Nanobody substitutions against a blue copper domain protein

The target is a blue (type 1) copper domain-containing protein from Hyphomicrobiales, possibly a single domain of it. The site is an acidic surface made of β-strands and neighboring loops and helices.

Target sequence: MQFLRIGLALTTLAVAAPAFADSTVNVKLWDKNGDMNADAKMGLGMPANMSMAMMKIQVDKKVVPAGKVTFDVTNTSKATVHEMIVVPVTDPKKTTLPYISNENRVDEDAAGHLGEVSELDPGKSGSLTLDLKPGFYAVFCNIPDHFMNGMWATIKVQ

Starting nanobody (VHH) sequence: AVQLQASGGGFVQPGGSLRLSCAASGFTFSTSIMGWFRQAPGKEREFVSYIKARSGRPYYADSVKGRFTISRDNSKNTVYLQMNSLRAEDTATYYCAKAGQSSNYYLEESYDYWGQGTQVTVSS

Predicted structure:
């Protein structure tokens, strides 16, 4: 007869301690020109306009602990200037940022601009360190039209 | 050698205006982010404004927003600060600075070269 299990089951409460650690997020600013042969019909049979419209920000970590977060940003494009702006977001599933239609860009002040890696030429890199509280953040390129072309990502800080 | 020469300070009454200039040499100005900071006696140096190199997009501290305008002329390697509606609390030495590799341009640690400063005094 074995009985004593009870005291063990008390795992309970994993009180989630806040995680305060320095983190690095590697960020790639990418467009089709950086990763394709210079042929407008890359991907055989794809419409050229669909192929040429691809821009994105790629992050190596989508979740990081609160505290100091360093963004190491590289523009991998062969031809286009890109940048990375950081703003807080309330709900990443409803990522509507205030947009200035006649300038084809996000209104950075209204979006809550926290900092940026500004205007990187093709192949260049930059770094940004922020002290981030828990929450959701968006990173995006604010060169005209790039945000609306999908050049953004979200990061959860917890 | 990087050089930043700030000028245009002076003595002005409350509500007055001044225009500061910062002439730059020794680096590629047209691709460099430039900032203005200020330091009142006995206080820490504080952020005033910065301006992006290519877009020319300006950013301001809340305390000066709507009263100060930063601008740049890449053909003259010069950054400007137009200060309107000046108040006594704007009294300080104003410094221009060139951003380095760090990207939080609100912080003085992001700037690797500094001008000597120009004094602005707002007094009745």
């Amino acid at each position: 007869m074995q009985f004593l299990r009870i005291g063990l089951a008390l795992t309970t409460l994993a009180v989630a301690a806040p995680a305060f650690a320095d983190s690095t997020v590697n960020v790639k600013l990418w467009d089709k020109n950086g990763d394709m042969n210079a042929d407008a019909k890359m991907g055989l049979g794809m419409p050229a306009n669909m192929s040429m419209a691809m821009m994105k920000i790629q992050v190596d970590k989508k979740v990081v602990p609160a505290g100091k977060v360093t963004f190491d940003v590289t523009n991998t494009s062969k031809a286009t200037v890109h940048e990375m702006i950081v703003v807080p977001v309330t709900d990443p599933k409803k990522t509507t940022l205030p947009y200035i239609s006649n300038e084809n860009r996000v209104d950075e002040d209204a979006a809550g601009h926290l900092g940026e890696v500004s205007e990187l030429d093709p192949g260049k890199s930059g770094s940004l360190t922020l002290d981030l509280k828990p929450g959701f953040y968006a990173v995006f390129c604010n060169i005209p039209d790039h945000f609306m072309n999908g050049m953004w990502a979200t990061i959860k800080v917890q | 050698a990087v050089q930043l020469q700030a000028s245009g300070g002076g003595f002005v009454q409350p509500g007055g205006s001044l225009r500061l200039s910062c002439a730059a040499s020794g680096f590629t100005f047209s691709t460099s982010i430039m900032g203005w900071f200020r330091q009142a006696p006995g206080k820490e140096r504080e952020f005033v404004s910065y301006i992006k190199a290519r877009s020319g997009r300006p950013y301001y501290a809340d305390s000066v927003k709507g009263r100060f305008t930063i601008s740049r002329d890449n053909s003259k390697n010069t950054v400007y600060l137009q200060m309107n509606s000046l108040r006594a609390e704007d009294t300080a030495t104003y410094y221009c600075a060139k951003a380095g590799q760090s990207s939080n341009y609100y912080l003085e640690e992001s700037y690797d070269y500094w001008g000597q400063g120009t004094q602005v005094t707002v007094s009745s």

All structures and binding outcomes here are computer predictions, not measurements. Residues are numbered sequentially along each chain, without an antibody scheme. Each candidate is built on and compared with the parent sequence, the best design up to that point.

K52V, in the binder's CDR2, is predicted to impair binding severely. Lys52 forms salt bridges with target Glu83 and Glu116 and rests against Glu119, whereas the valine variant has no reliable pose. A short, uncharged side chain probably offers nothing to replace those ion pairs.

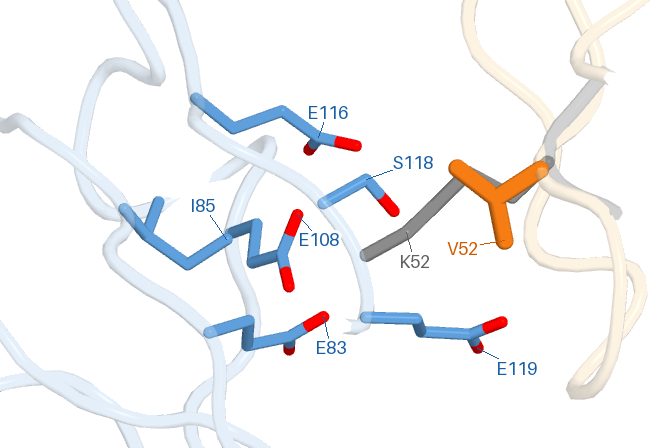
K52V near target Glu83, Glu116 and Glu119, with the old side chain gray, the new one orange and target residues blue. In every panel, a dashed line is a polar contact in that particular model; the text follows the consensus of the predictions, so the two can differ.

According to the prediction, the CDR2 variant R57W binds about as well as the parent sequence. Arg57 sits near another positive charge, target Arg105, while tryptophan lies against target Ile100, Glu103 and Arg105. The contacts do not explain why this exchange brings no gain.

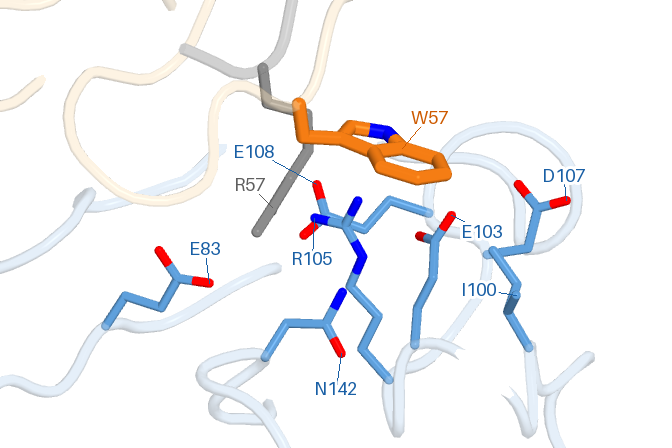
R57W near target Ile100, Glu103 and Arg105.

With K52Y and Y59S together in CDR2, predicted affinity seems about the same. In a different pose, Tyr52 trades the lysine's salt bridges for contact with target Val81 and Glu119 and a hydrogen bond to Asp121. Ser59 loses the tyrosine's hydrogen bonds to target Glu108 and Glu116 and finds no stable partner. The new arrangement may offset these losses.

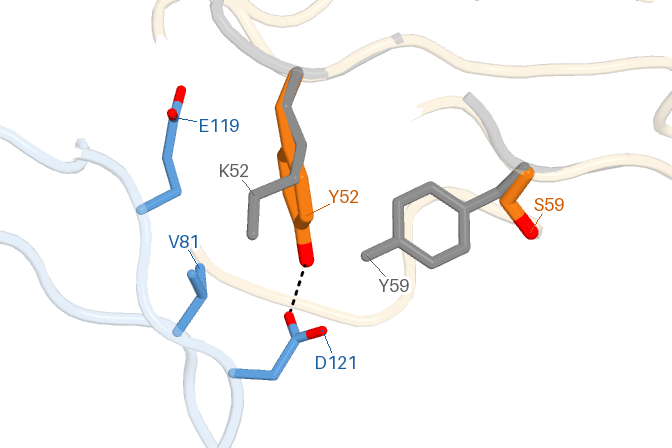
K52Y and Y59S with target Val81, Glu119 and Asp121, the old binder overlaid on the new pose.

For K52L, the computed verdict is strongly unfavorable. Leucine cannot reproduce the salt bridges to target Glu83 and Glu116, and the binder cannot be placed with confidence. Like valine, it appears too nonpolar for this cluster of carboxylates.

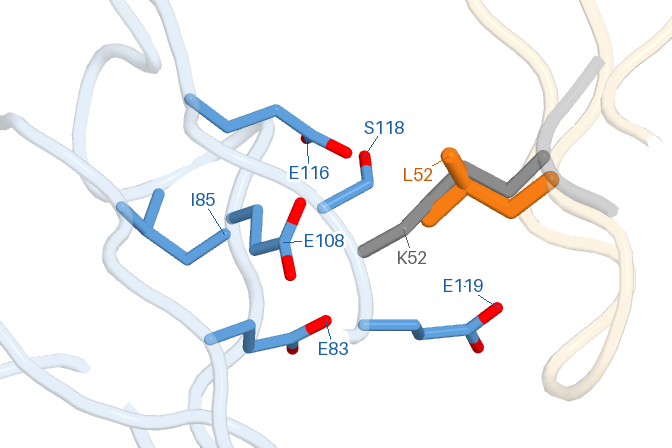
K52L near target Glu83, Glu116 and Glu119.

As a result of S103W in CDR3, predicted affinity decreases. Ser103 lies against target Val117 and Leu128 and hydrogen bonds to the backbone of Ser127. No dependable pose emerges with tryptophan, which may be too bulky to sit so close to the strands.

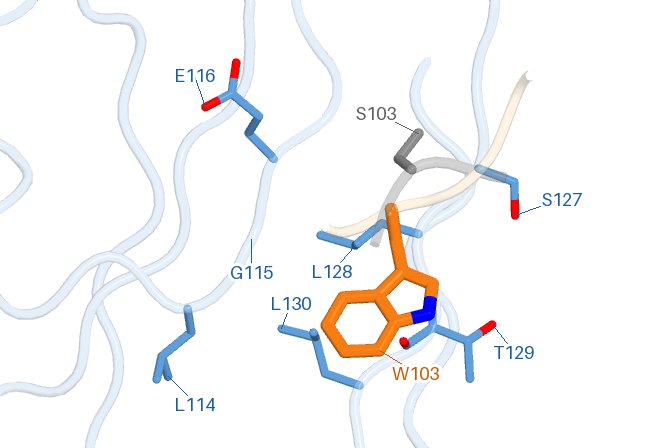
S103W near target Ser127 and Leu128.

The verdict on N104D with Y106F, both in CDR3, is weaker modelled binding. Asn104 only grazes target Leu128, Thr129 and Leu130, while Tyr106 rests on and hydrogen bonds to target His113. The candidate has no trustworthy pose, and either the added negative charge or the missing hydroxyl could be responsible.

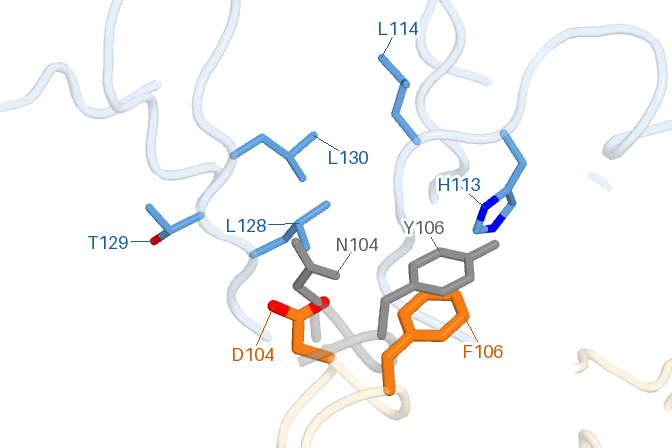
N104D and Y106F near target His113, Leu128 and Leu130.

Combining K52Y with R54E in CDR2 is expected to impair binding greatly. The pair removes the salt bridges from Lys52 to target Glu83 and Glu116 and from Arg54 to target Asp121, leaving the pose unresolved. Losing two positive charges and adding a negative one probably suits this acidic surface poorly.

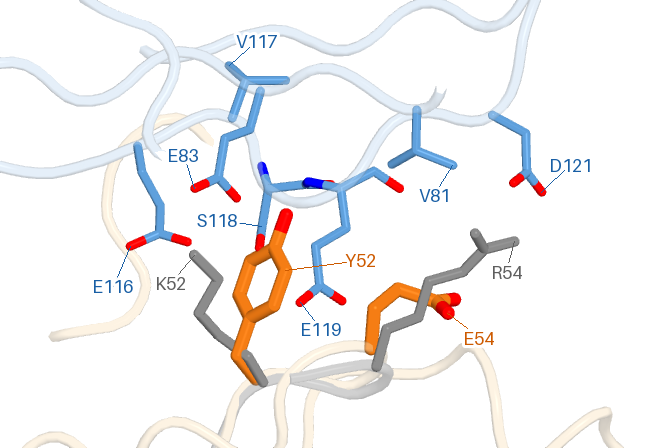
K52Y and R54E overlaid on the earlier pose, near target Glu83, Glu116 and Asp121.

According to the prediction, the Y106R variant binds far better than the parent sequence. The pose shifts, and this CDR3 position gives up its contacts with target His113 for a salt bridge to Asp109, in a target helix. A long, positive side chain seems well matched to that carboxylate. This candidate becomes the parent sequence.

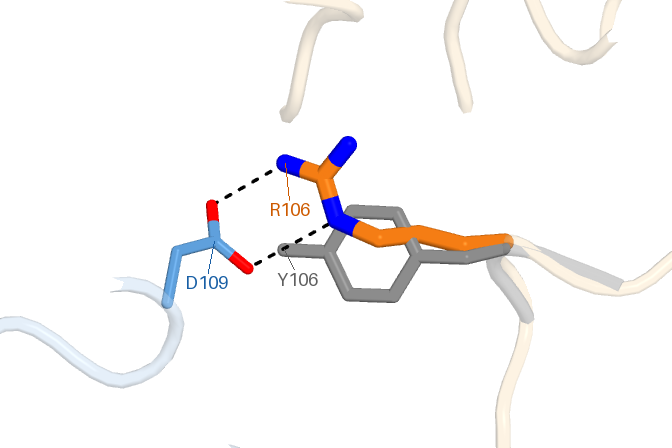
Y106R with target Asp109, the old binder overlaid on the new pose.

With Y50N and R54K in CDR2, computed affinity appears lower. Tyr50 only brushes target Glu108 and Glu116, and asparagine makes no lasting contact. Lys54 keeps the arginine's links to target Glu119 and Asp121 and adds Val81, while binder Arg57 switches its salt bridging from target Glu103 to Glu83 and Glu108. Neither substitution can be blamed alone.

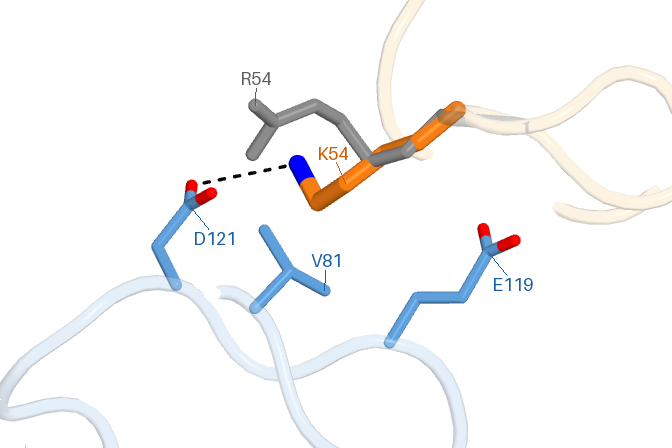
R54K near target Val81, Glu119 and Asp121.

For S103D, the predicted verdict is unfavorable. In the shifted pose, serine and aspartate make the same main-chain hydrogen bond with target Glu116, and binder Asn104 even gains contact with target Leu114. The contacts do not explain the decline, though a larger, negative side chain near Glu116 may be costly.

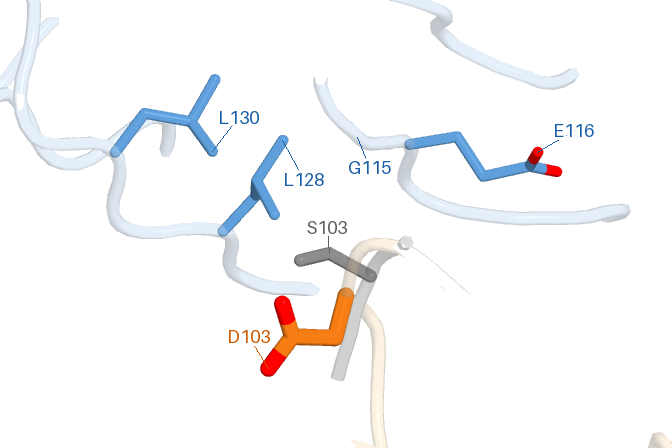
S103D near target Gly115, Glu116 and Leu128.

As a result of R54N, modelled affinity falls. Asparagine retains the contacts with target Glu119, but the salt bridge to Asp121 becomes a hydrogen bond. The short, neutral side chain probably adds too little packing to compensate.

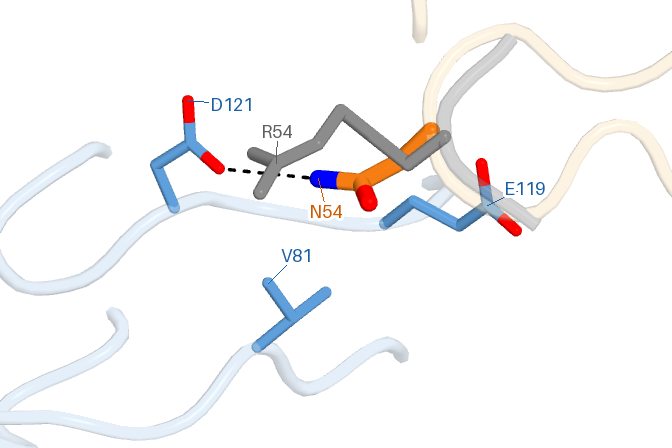
R54N near target Val81, Glu119 and Asp121.

The verdict on N104D alone is worsened predicted binding. Asn104 skims target His113, Leu114 and Gly115, whereas aspartate, in an altered pose, pairs its backbone with target Ser127 and touches Leu128. Binder Lys52 loses its salt bridge to target Glu108, and binder Arg57 moves from target Glu103 to Glu108. The rearrangement may cost more than the new contacts return.

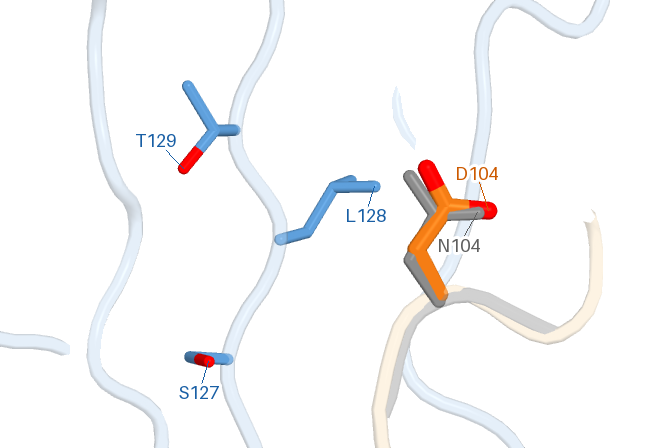
N104D near target Ser127 and Leu128, the old binder overlaid on the new pose.

Pairing R54K with R57F is predicted to improve binding. Lys54 preserves the salt bridge to target Asp121 and adds contact with Val81. Phe57 gives up a salt bridge to target Glu103, but removes the positive charge beside target Arg105 and lies against Glu103, Arg105 and Pro144. Better packing and less repulsion are plausible causes, though the two effects cannot be separated. Both substitutions join Y106R in the parent sequence.

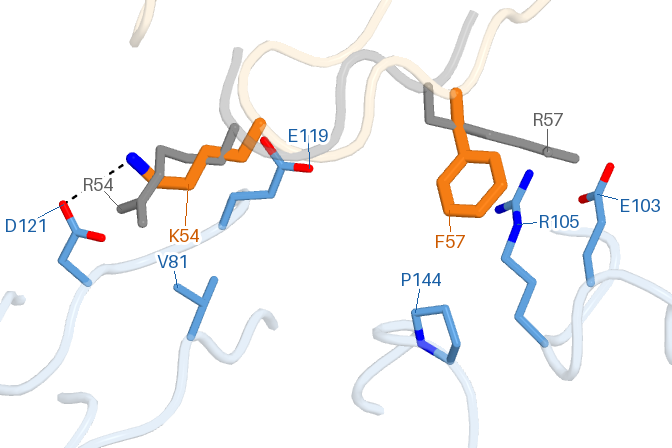
R54K and R57F near target Val81, Glu103, Arg105, Asp121 and Pro144.

According to the prediction, the CDR3 variant with S102R and S103N binds far worse. Ser102 contacts target Val117 and hydrogen bonds to the backbone of Ser127, while arginine finds no consistent partner. Asn103 keeps the main-chain bond to target Glu116 and adds contact with Leu128. Larger residues may fit this stretch poorly, even when one is positively charged.

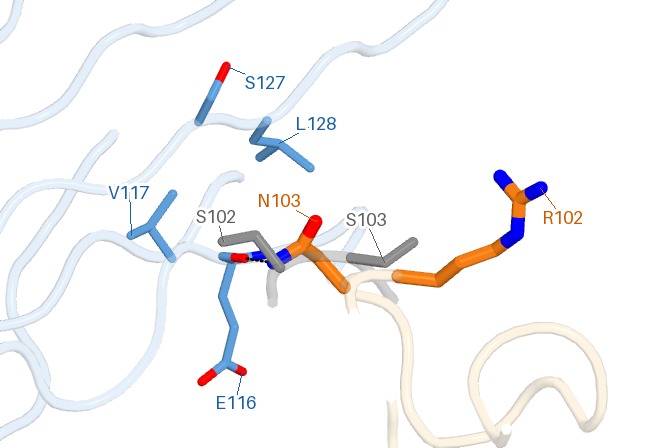
S102R and S103N near target Glu116, Val117, Ser127 and Leu128.

With S103G, computed affinity appears higher. Glycine makes the same main-chain hydrogen bond with target Glu116 as serine, so the contacts do not explain the gain. Having no side chain may let CDR3 settle more easily against the strand. S103G is carried into the parent sequence.

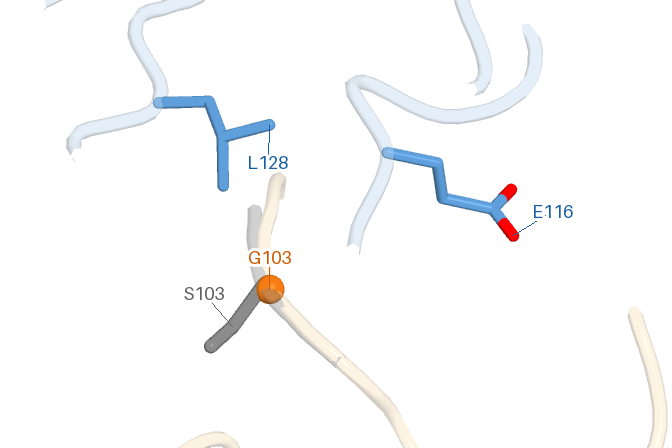
S103G near target Glu116 and Leu128.

For N104S, the modelled verdict is neutral. Asn104 rests against target Leu114, while serine only grazes His113, Leu114 and Gly115. That packing seems to contribute little, and the parent sequence stays as it is.

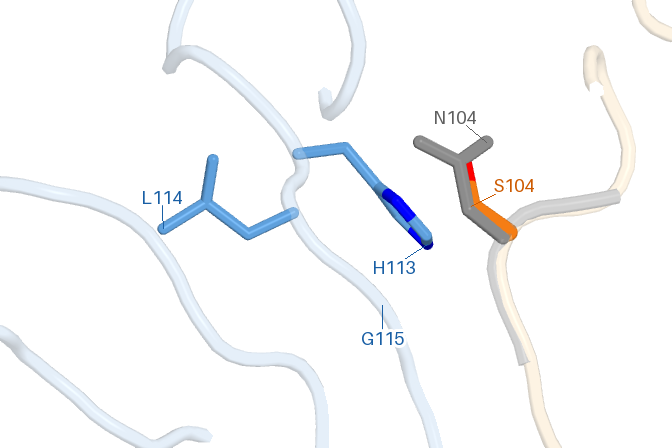
N104S near target His113, Leu114 and Gly115.

After K54H, predicted affinity holds. Histidine keeps the packing against target Val81 and Glu119 and the backbone hydrogen bond to Glu119, but loses the salt bridge to Asp121. Binder Asn104 also loses touch with target Leu114. The salt bridge appears dispensable when position 54 packs this way, although the parent sequence keeps lysine.

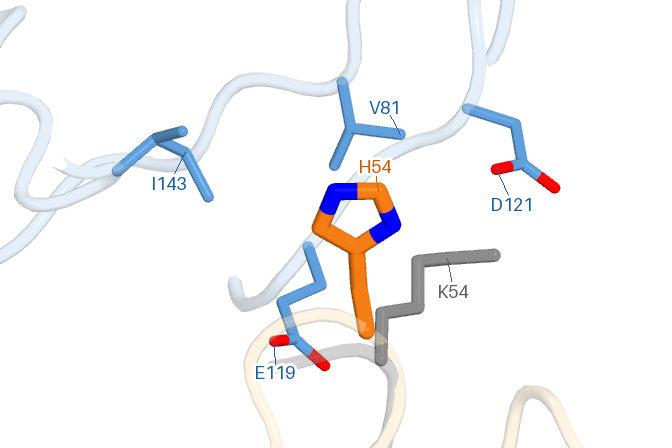
K54H near target Val81, Glu119 and Asp121.

The verdict on Y50F in CDR2 with Y105W in CDR3 is steady predicted binding. Phe50 loses the tyrosine's marginal contact with target Glu108 and Glu116. Tyr105 lies against target Glu116 and Ser118, and tryptophan hydrogen bonds to both. Binder Arg106 gains a salt bridge to target Glu108, but binder Gln101 loses its hold on target Ser118 and Leu120. Gains and losses may cancel, and neither substitution is kept.

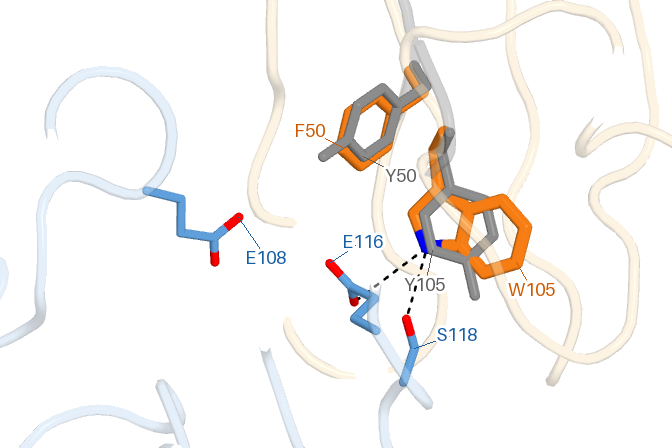
Y50F and Y105W near target Glu108, Glu116 and Ser118.

The best design overall carries R54K, R57F, S103G and Y106R. It has a confidently modelled interface and is predicted to bind far better than the starting nanobody.

Final sequence: AVQLQASGGGFVQPGGSLRLSCAASGFTFSTSIMGWFRQAPGKEREFVSYIKAKSGFPYYADSVKGRFTISRDNSKNTVYLQMNSLRAEDTATYYCAKAGQSGNYRLEESYDYWGQGTQVTVSS

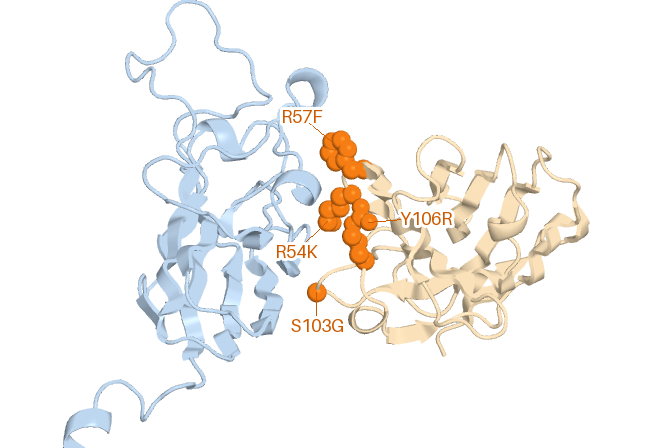
The final complex, with the target pale blue, the binder pale orange and side chains that differ from the start as orange spheres.

The predictions favor a binder that places positive charges against particular target carboxylates. Lys52 meets target Glu83, Glu108 and Glu116, and Arg106 meets target Asp109. At binder position 54, lysine or histidine serves, each lying against target Val81 and Glu119, while the backbone of binder residues 53 to 55 hydrogen bonds to Glu119. Phe57, favored together with Lys54, covers target Glu103, Arg105 and Pro144, and binder Tyr59 hydrogen bonds to target Arg105 and Glu108.

Along the target's strands, the predictions favor backbone pairing and small side chains in CDR3. Gln101 and Gly103 pair with target Ser118 and Glu116, Ser102 reaches target Ser127, and binder Tyr105 packs alongside. They disfavor aliphatic residues at binder position 52, asparagine at 54, added bulk across 102 and 103, and aspartate at 103 or 104.